# Mutations in a minibinder against a bacterial SpoVG family protein

Target sequence: MNITEVHVRMNARGKLRAFASITIDGWFVVRGLKVIEKVTGDLFVAMPTRDDNGRDICHPVHQQGRAYLTERVLAAYETTARGARDRDRQPTEGAQPQADA

Starting binder, 80 residues: SEREKIEKELKDNMVDILKEYLGMSEEEAEEYVEKMFEEGKIENLVNILERIMEKFPGSEFLEVMKEIVTEAIEKLEALQ

A model of the two together, with the target as the first chain:
């Protein structure tokens, strides 16, 4: 099993940092993953869940599979988050800083 | 201030929970959370989250969010 694509959509508020989807072997998509920053500062990837009871629709069945999925999603999250910070830190052109107090 | 930063974080997390699990619009969730703060019922935010968790008993997301919310409330109490 290979995760061939990960899409991340940043969330604007809270410790729910982002939503994610993964593509497996180029043809099967799982949506509804969430990236959450825990109280420790560590990031946690939550599986998609049923609307009626909150149980996982799907999940890795062993630790190695969970770690692989988590690493792929978090790598994409970090790249996405870095790109957003770079746009904010250095606007491309034309912007003047507002006068400081 | 540090208090205002923690309060904003707590409000933002509760808004996200209400939107994701109770289907509230952002405006409805914001109004609900603000009302709880104005009425001094911050402890009830934990109770509401627990009631949501009873409806969704398998959610690891809600378990993590409960830890986040609980810690924020403890920090606010420590800053009194």
């Amino acid at each position: 099993m290979n995760i061939t694509e990960v899409h991340v959509r940043m969330n604007a508020r809270g410790k729910l940092r982002a939503f994610a989807s993964i593509t497996i072997d180029g043809w099967f998509v799982v949506r509804g993953l969430k990236v959450i920053e825990k109280v420790t500062g560590d990031l946690f990837v939550a599986m998609p869940t049923r609307d009626d009871n909150g149980r996982d629709i799907c999940h890795p069945v062993h630790q190695q599979g969970r770690a692989y999925l988590t690493e792929r999603v978090l790598a994409a999250y970090e790249t996405t988050a870095r790109g957003a910070r770079d746009r904010d830190r250095q606007p491309t052109e034309g912007a003047q800083p507002q006068a400081d107090a | 201030s540090e208090r205002e930063k923690i309060e904003k974080e707590l409000k933002d997390n509760m808004v996200d929970i209400l939107k994701e699990y109770l289907g509230m619009s952002e405006e409805e969730a914001e109004e609900y959370v603000e009302k709880m703060f104005e009425e001094g019922k911050i402890e009830n935010l934990v109770n509401i989250l627990e009631r949501i968790m009873e409806k969704f008993p398998g959610s690891e997301f809600l378990e993590v969010m409960k830890e986040i919310v609980t810690e924020a409330i403890e920090k606010l109490e420590a800053l009194q």

The site combines strands and loops of the target. Acidic residues on binder helices 1 and 2 gather around the target loop carrying R13 and K15. Binder helix 4 lies across a largely hydrophobic patch formed by target L16, I36, V39 and F44, and the loop preceding that helix faces the polar target loop from D51 to R55.

All structures and effects come from a model's assessment of the predicted interface, not from measurement. Each mutant is made from, and compared with, the incumbent: the best design so far.

## F61Q

For binding to the target, F61Q is predicted to be inconsequential. On helix 4, binder F61 rests against target L16, K34 and I36. Glutamine keeps K34 and I36 and trades L16 for A46, while binder M65 also reaches target I36. This repacking may make up for the missing ring. The incumbent keeps F61.

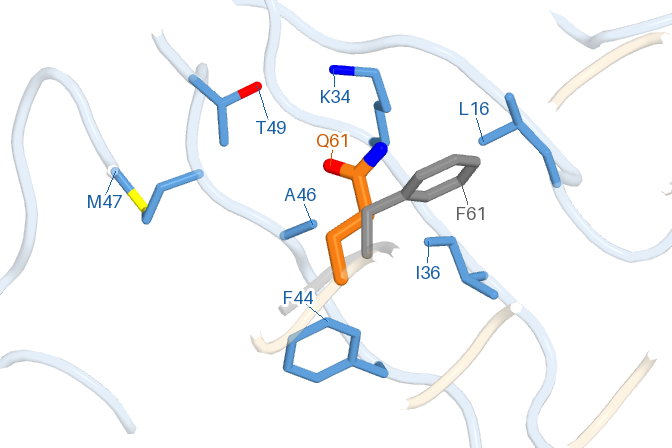
F61Q near target L16, K34, I36 and A46, with the old side chain gray, the new one orange and target residues blue. Dashes in these pictures mark polar contacts in a single prediction; the text counts only contacts that most of the models share.

## D12E

For the D12E mutant, predicted binding probably deteriorates. Binder D12, on helix 1, lies against target R13 and forms a salt bridge with it. Glutamate preserves the charge but is one methylene longer, which may spoil the fit. The mutant cannot be placed reliably, so that remains a guess. D12 stays.

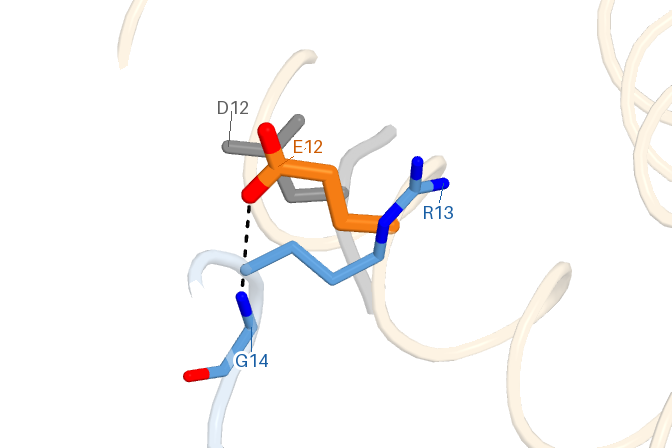
D12E beside target R13 and G14.

## G58N

The model's output for G58N is essentially unaltered binding. Binder G58, in the loop before helix 4, has no lasting contact with the target. Asparagine reaches target R55, but the added contact brings no evident benefit, and the incumbent stands.

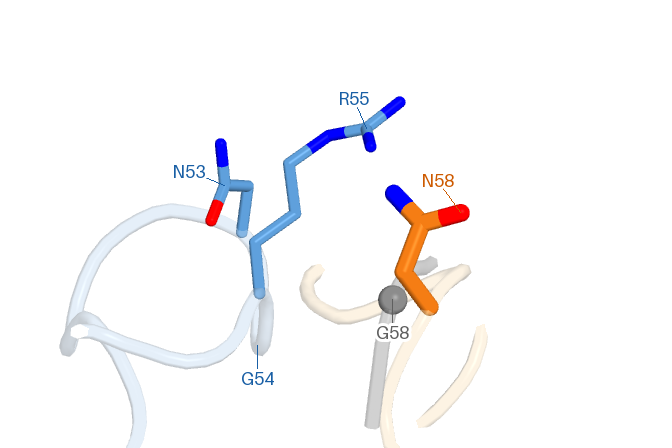
G58N with target N53, G54 and R55.

## G23K

The G23K mutation is computed to be stabilizing for binding. Glycine in this binder loop makes no consistent contact, whereas lysine forms a salt bridge with target D51. A long, positive side chain plausibly suits this acidic stretch, enough to outweigh the accompanying loss of the bridge between binder E9 and target K15. The mutant becomes the incumbent.

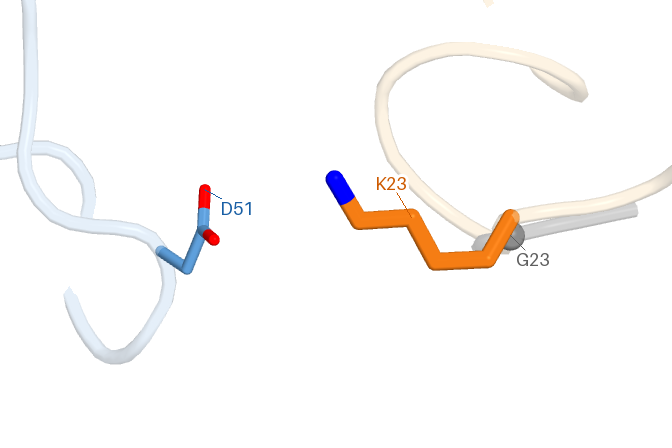
G23K with target D51.

## S59N

The prediction for S59N comes out beneficial. Binder S59, in the loop before helix 4, only grazes target G54. The longer asparagine makes a hydrogen bond to the G54 backbone, the only polar partner a glycine offers. That bond likely explains the gain, and N59 is carried forward.

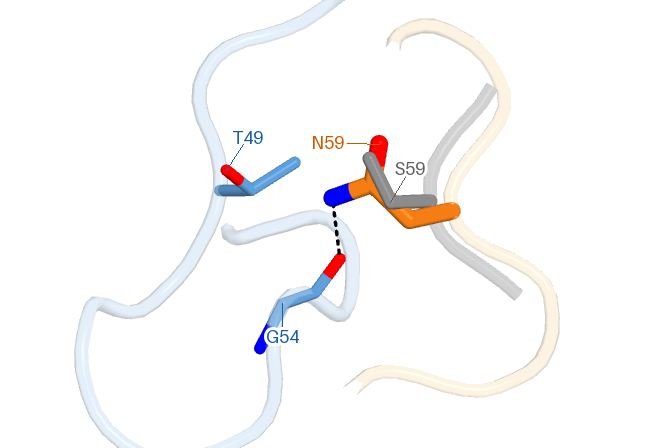
S59N near target T49 and G54.

## E26D

For modelled binding, E26D is of little consequence. Binder E26, on helix 2, forms a salt bridge with target R13, which the shorter aspartate hardly reaches. Binder D12 loses its bridge to R13 too. The contacts do not explain why these losses cost so little. The incumbent keeps E26.

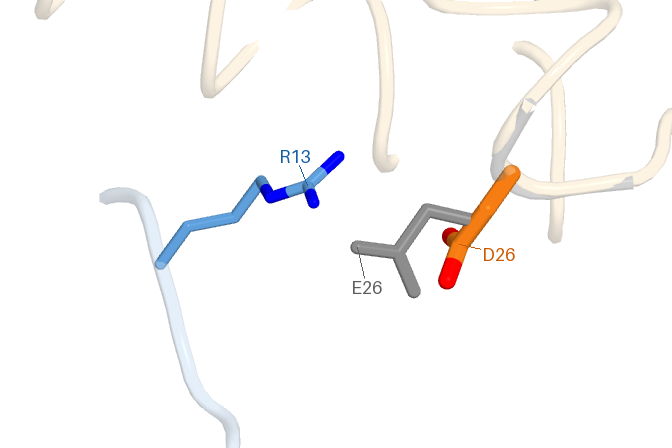
E26D beside target R13.

## I68E

With I68E, predicted binding probably deteriorates sharply. Binder I68, on helix 4, sits against target K15 and V39, and the mutant has no dependable placement. Burying a carboxylate beside a valine would cost it its surrounding water, a penalty the nearby lysine may not repay. I68 stays.

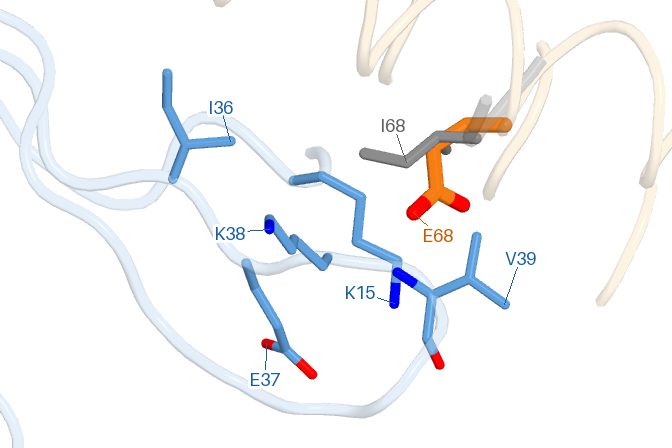
I68E among target K15, I36, E37, K38 and V39.

## F61R

The model reports severely impaired binding for F61R. The phenylalanine contacts target L16, K34 and I36; with arginine, the arrangement of the complex is uncertain. Since neutral glutamine is tolerated here, loss of the ring alone is an unlikely cause. Arginine's length, or its positive charge beside target K34, is more plausible. The mutation is dropped.

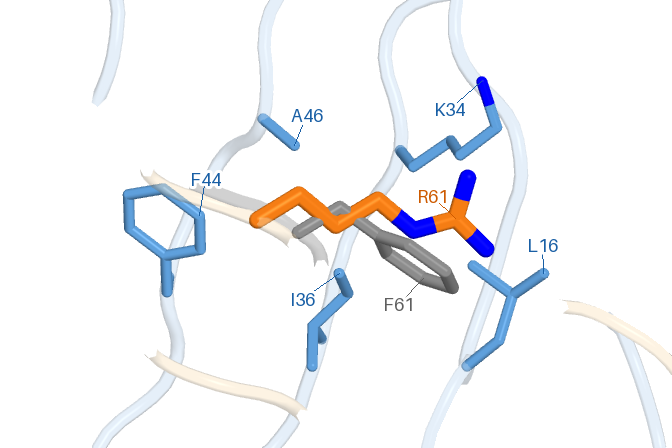
F61R with target L16, K34, I36, F44 and A46.

## E67Y

E67Y is predicted to be strongly destabilizing for binding. Binder E67, on helix 4, merely brushes target V39, and the model finds no convincing position for the mutant. Added bulk or lost negative charge could matter, but so marginal a contact does not explain so large an effect. E67 stays.

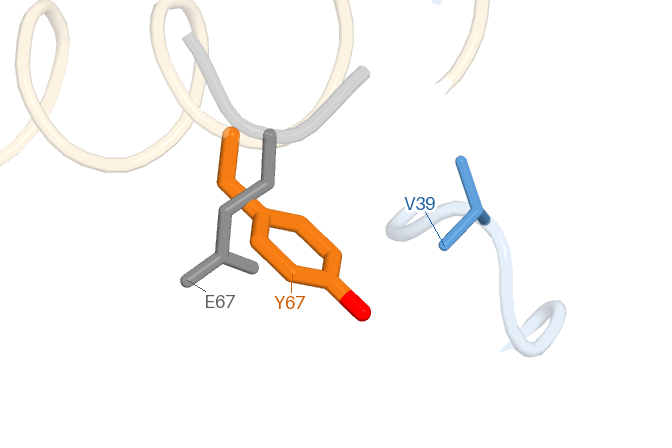
E67Y beside target V39.

## E20K

The computed verdict on E20K is highly detrimental. In the incumbent, E20 on helix 1 lies against target F19 and K34. Reversing its charge would put two lysines close together, so repulsion is a reasonable inference, although the mutant's own contacts are unresolved. The incumbent is unchanged.

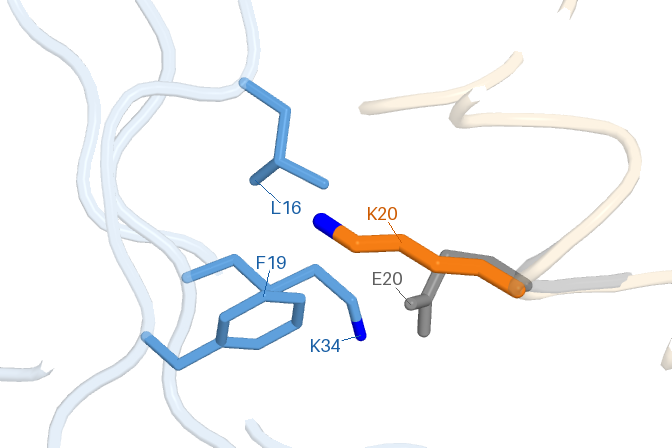
E20K laid onto the earlier design's pose, with target L16, F19 and K34.

## F56A

For binding to the target, F56A is expected to be beneficial. Binder F56 spreads over target D52, N53 and G54, while alanine touches only G54. An unfavorable approach between binder E60 and target D56, both negative, also disappears. The smaller residue may let the facing loops settle together with less crowding and repulsion. A56 joins K23 and N59 in the incumbent.

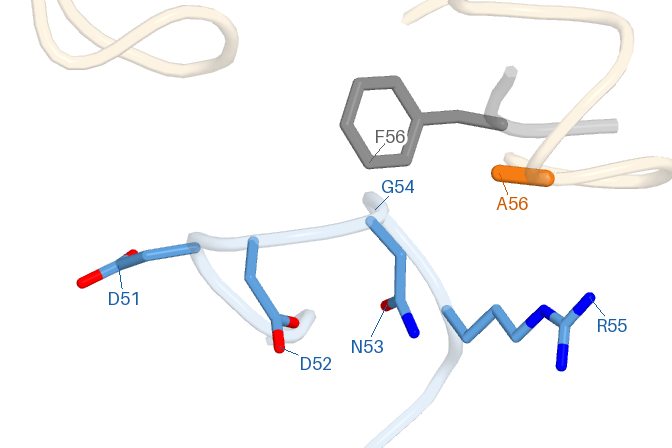
F56A alongside target D51, D52, N53, G54 and R55.

## E30L

For the E30L mutant, modelled binding probably weakens. Binder E30, on helix 2, forms a salt bridge with target R13. Leucine cannot pair with that charge and scarcely meets the arginine. The bridge from binder E9 to target K15, present again in the incumbent, is lost as well. Poorer charge pairing is the likely cause, and E30 stays.

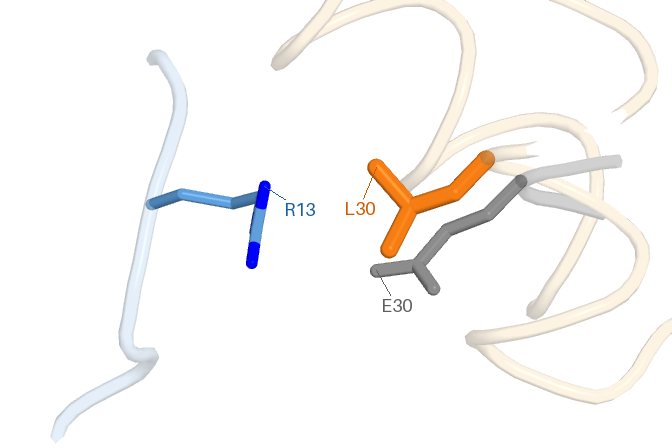
E30L beside target R13.

## D12A

The model returns about the same binding for D12A. Alanine still touches target R13 but forms no salt bridge, and binder V15 and D16 stop packing against that arginine. The charge at binder position 12 thus appears dispensable, suggesting that the trouble with D12E is length or geometry. The incumbent keeps D12.

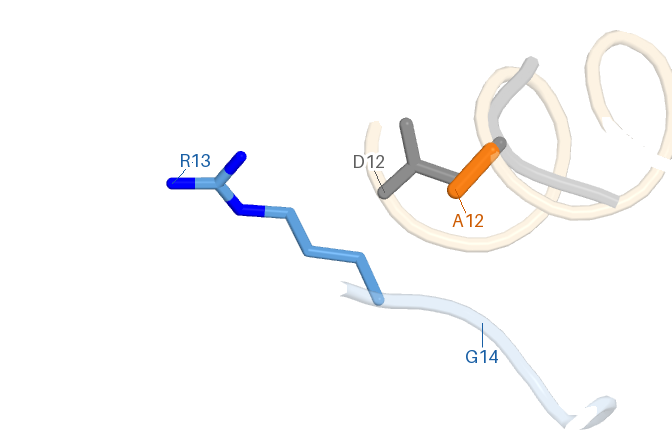
D12A with target R13 and G14.

## E43G

E43G is computed to be neutral for binding. Neither residue at this position on binder helix 3 makes a persistent target contact. Elsewhere, binder K23 gains a hydrogen bond to the backbone of target D51, without apparent benefit. The mutation is not carried forward.

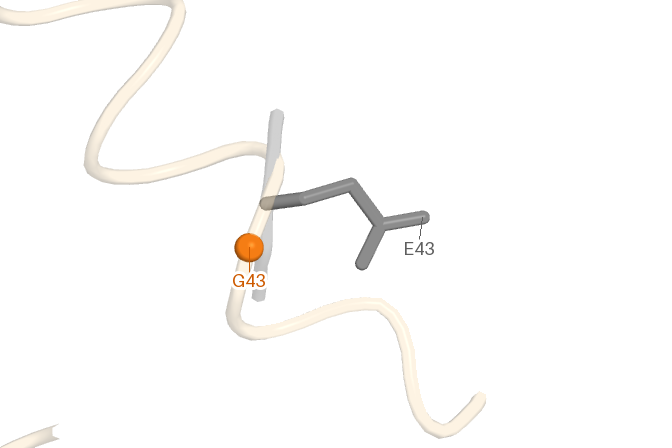
E43G, with no target residue close enough to be drawn.

## E9I

The prediction rates E9I inconsequential. Binder E9, on helix 1, forms a salt bridge with target K15, while isoleucine finds no regular partner. That bridge also vanishes in the favorable G23K mutant, consistent with a minor role. E9 stays.

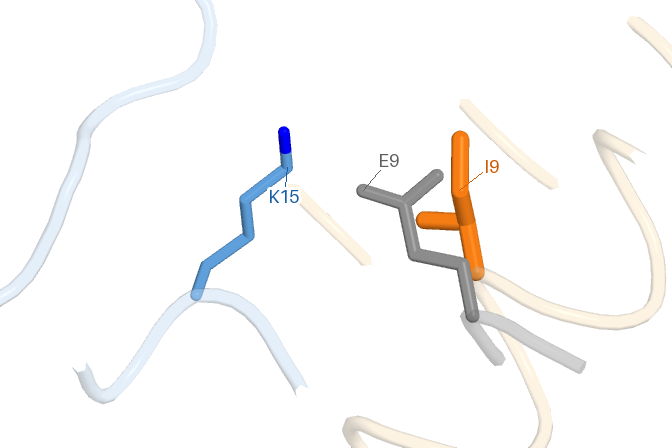
E9I near target K15.

## E20Y

For predicted binding, E20Y is harmful. Binder E20 contacts target F19 and K34; tyrosine keeps F19 but exchanges K34 for L16. Both substitutions tried here remove a negative charge near target K34 and both fare worse, suggesting that the acid matters more than extra hydrophobic contact. E20 is retained.

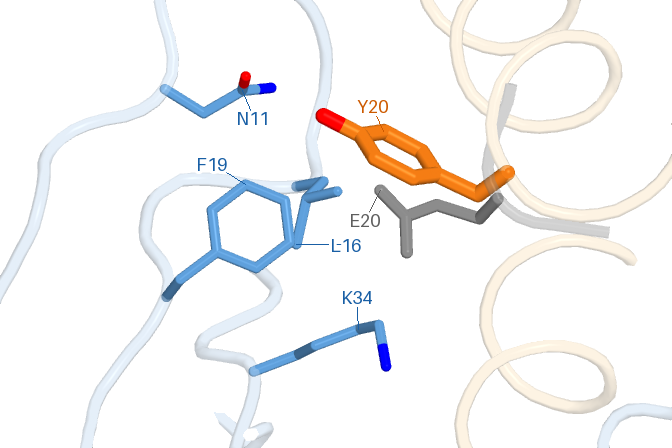
E20Y with target N11, L16, F19 and K34.

## E71S

With E71S, computed binding probably persists unchanged. Binder E71, on helix 4, leans against target V39, which the shorter serine only skims. This contact appears to contribute little, and the incumbent stands.

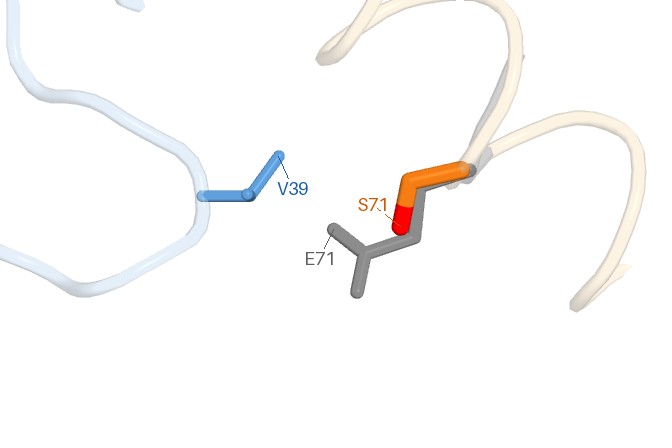
E71S beside target V39.

## V15A

The model's output for V15A is impaired binding. Binder V15, on helix 1, nestles against target R13, and alanine loses that contact. Binder E30 gains packing against R13 but apparently does not compensate. Arginine has a hydrocarbon stem as well as a charged tip, so nonpolar support may help hold it in place. V15 stays.

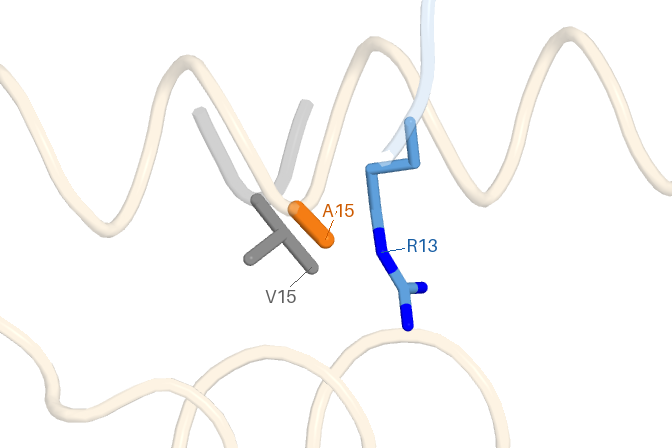
V15A with target R13.

## The final design

The best design carries G23K+F56A+S59N. It is predicted to bind far better than the starting design, and its interface is modelled with confidence.

Final sequence: SEREKIEKELKDNMVDILKEYLKMSEEEAEEYVEKMFEEGKIENLVNILERIMEKAPGNEFLEVMKEIVTEAIEKLEALQ

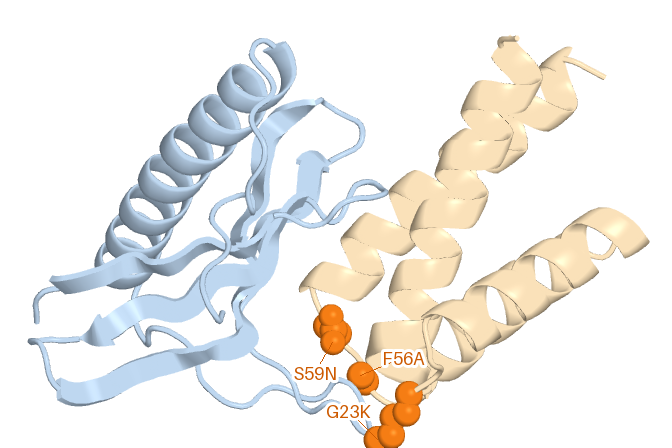
The final complex, with the target pale blue, the binder pale orange and the side chains of G23K+F56A+S59N as orange spheres.

## What this target wants from a binder

Along the target loop from D51 to R55, the predictions favor lysine at binder position 23, a small side chain at 56, and asparagine at 59 to hydrogen-bond with the target G54 backbone. In the final complex, binder K23 lies against target D52 instead of bridging to D51, so proximity to the acidic stretch may matter more than a particular pairing.

Around target R13, they favor nonpolar packing from binder V15 and an acid at position 30. The salt bridges from binder positions 9, 12 and 26 each appear dispensable. Beside target F19 and K34, glutamate at binder position 20 is preferred over lysine or tyrosine.

On helix 4, the predictions favor hydrophobic I68 against target K15, I36 and V39, and an uncharged residue at binder position 61, where phenylalanine and glutamine perform alike. The binder changes they disfavor most are positive charges at 20 or 61 near target K34, glutamate at 68 and tyrosine at 67. Lengthening the acid at 12 carries a smaller predicted cost.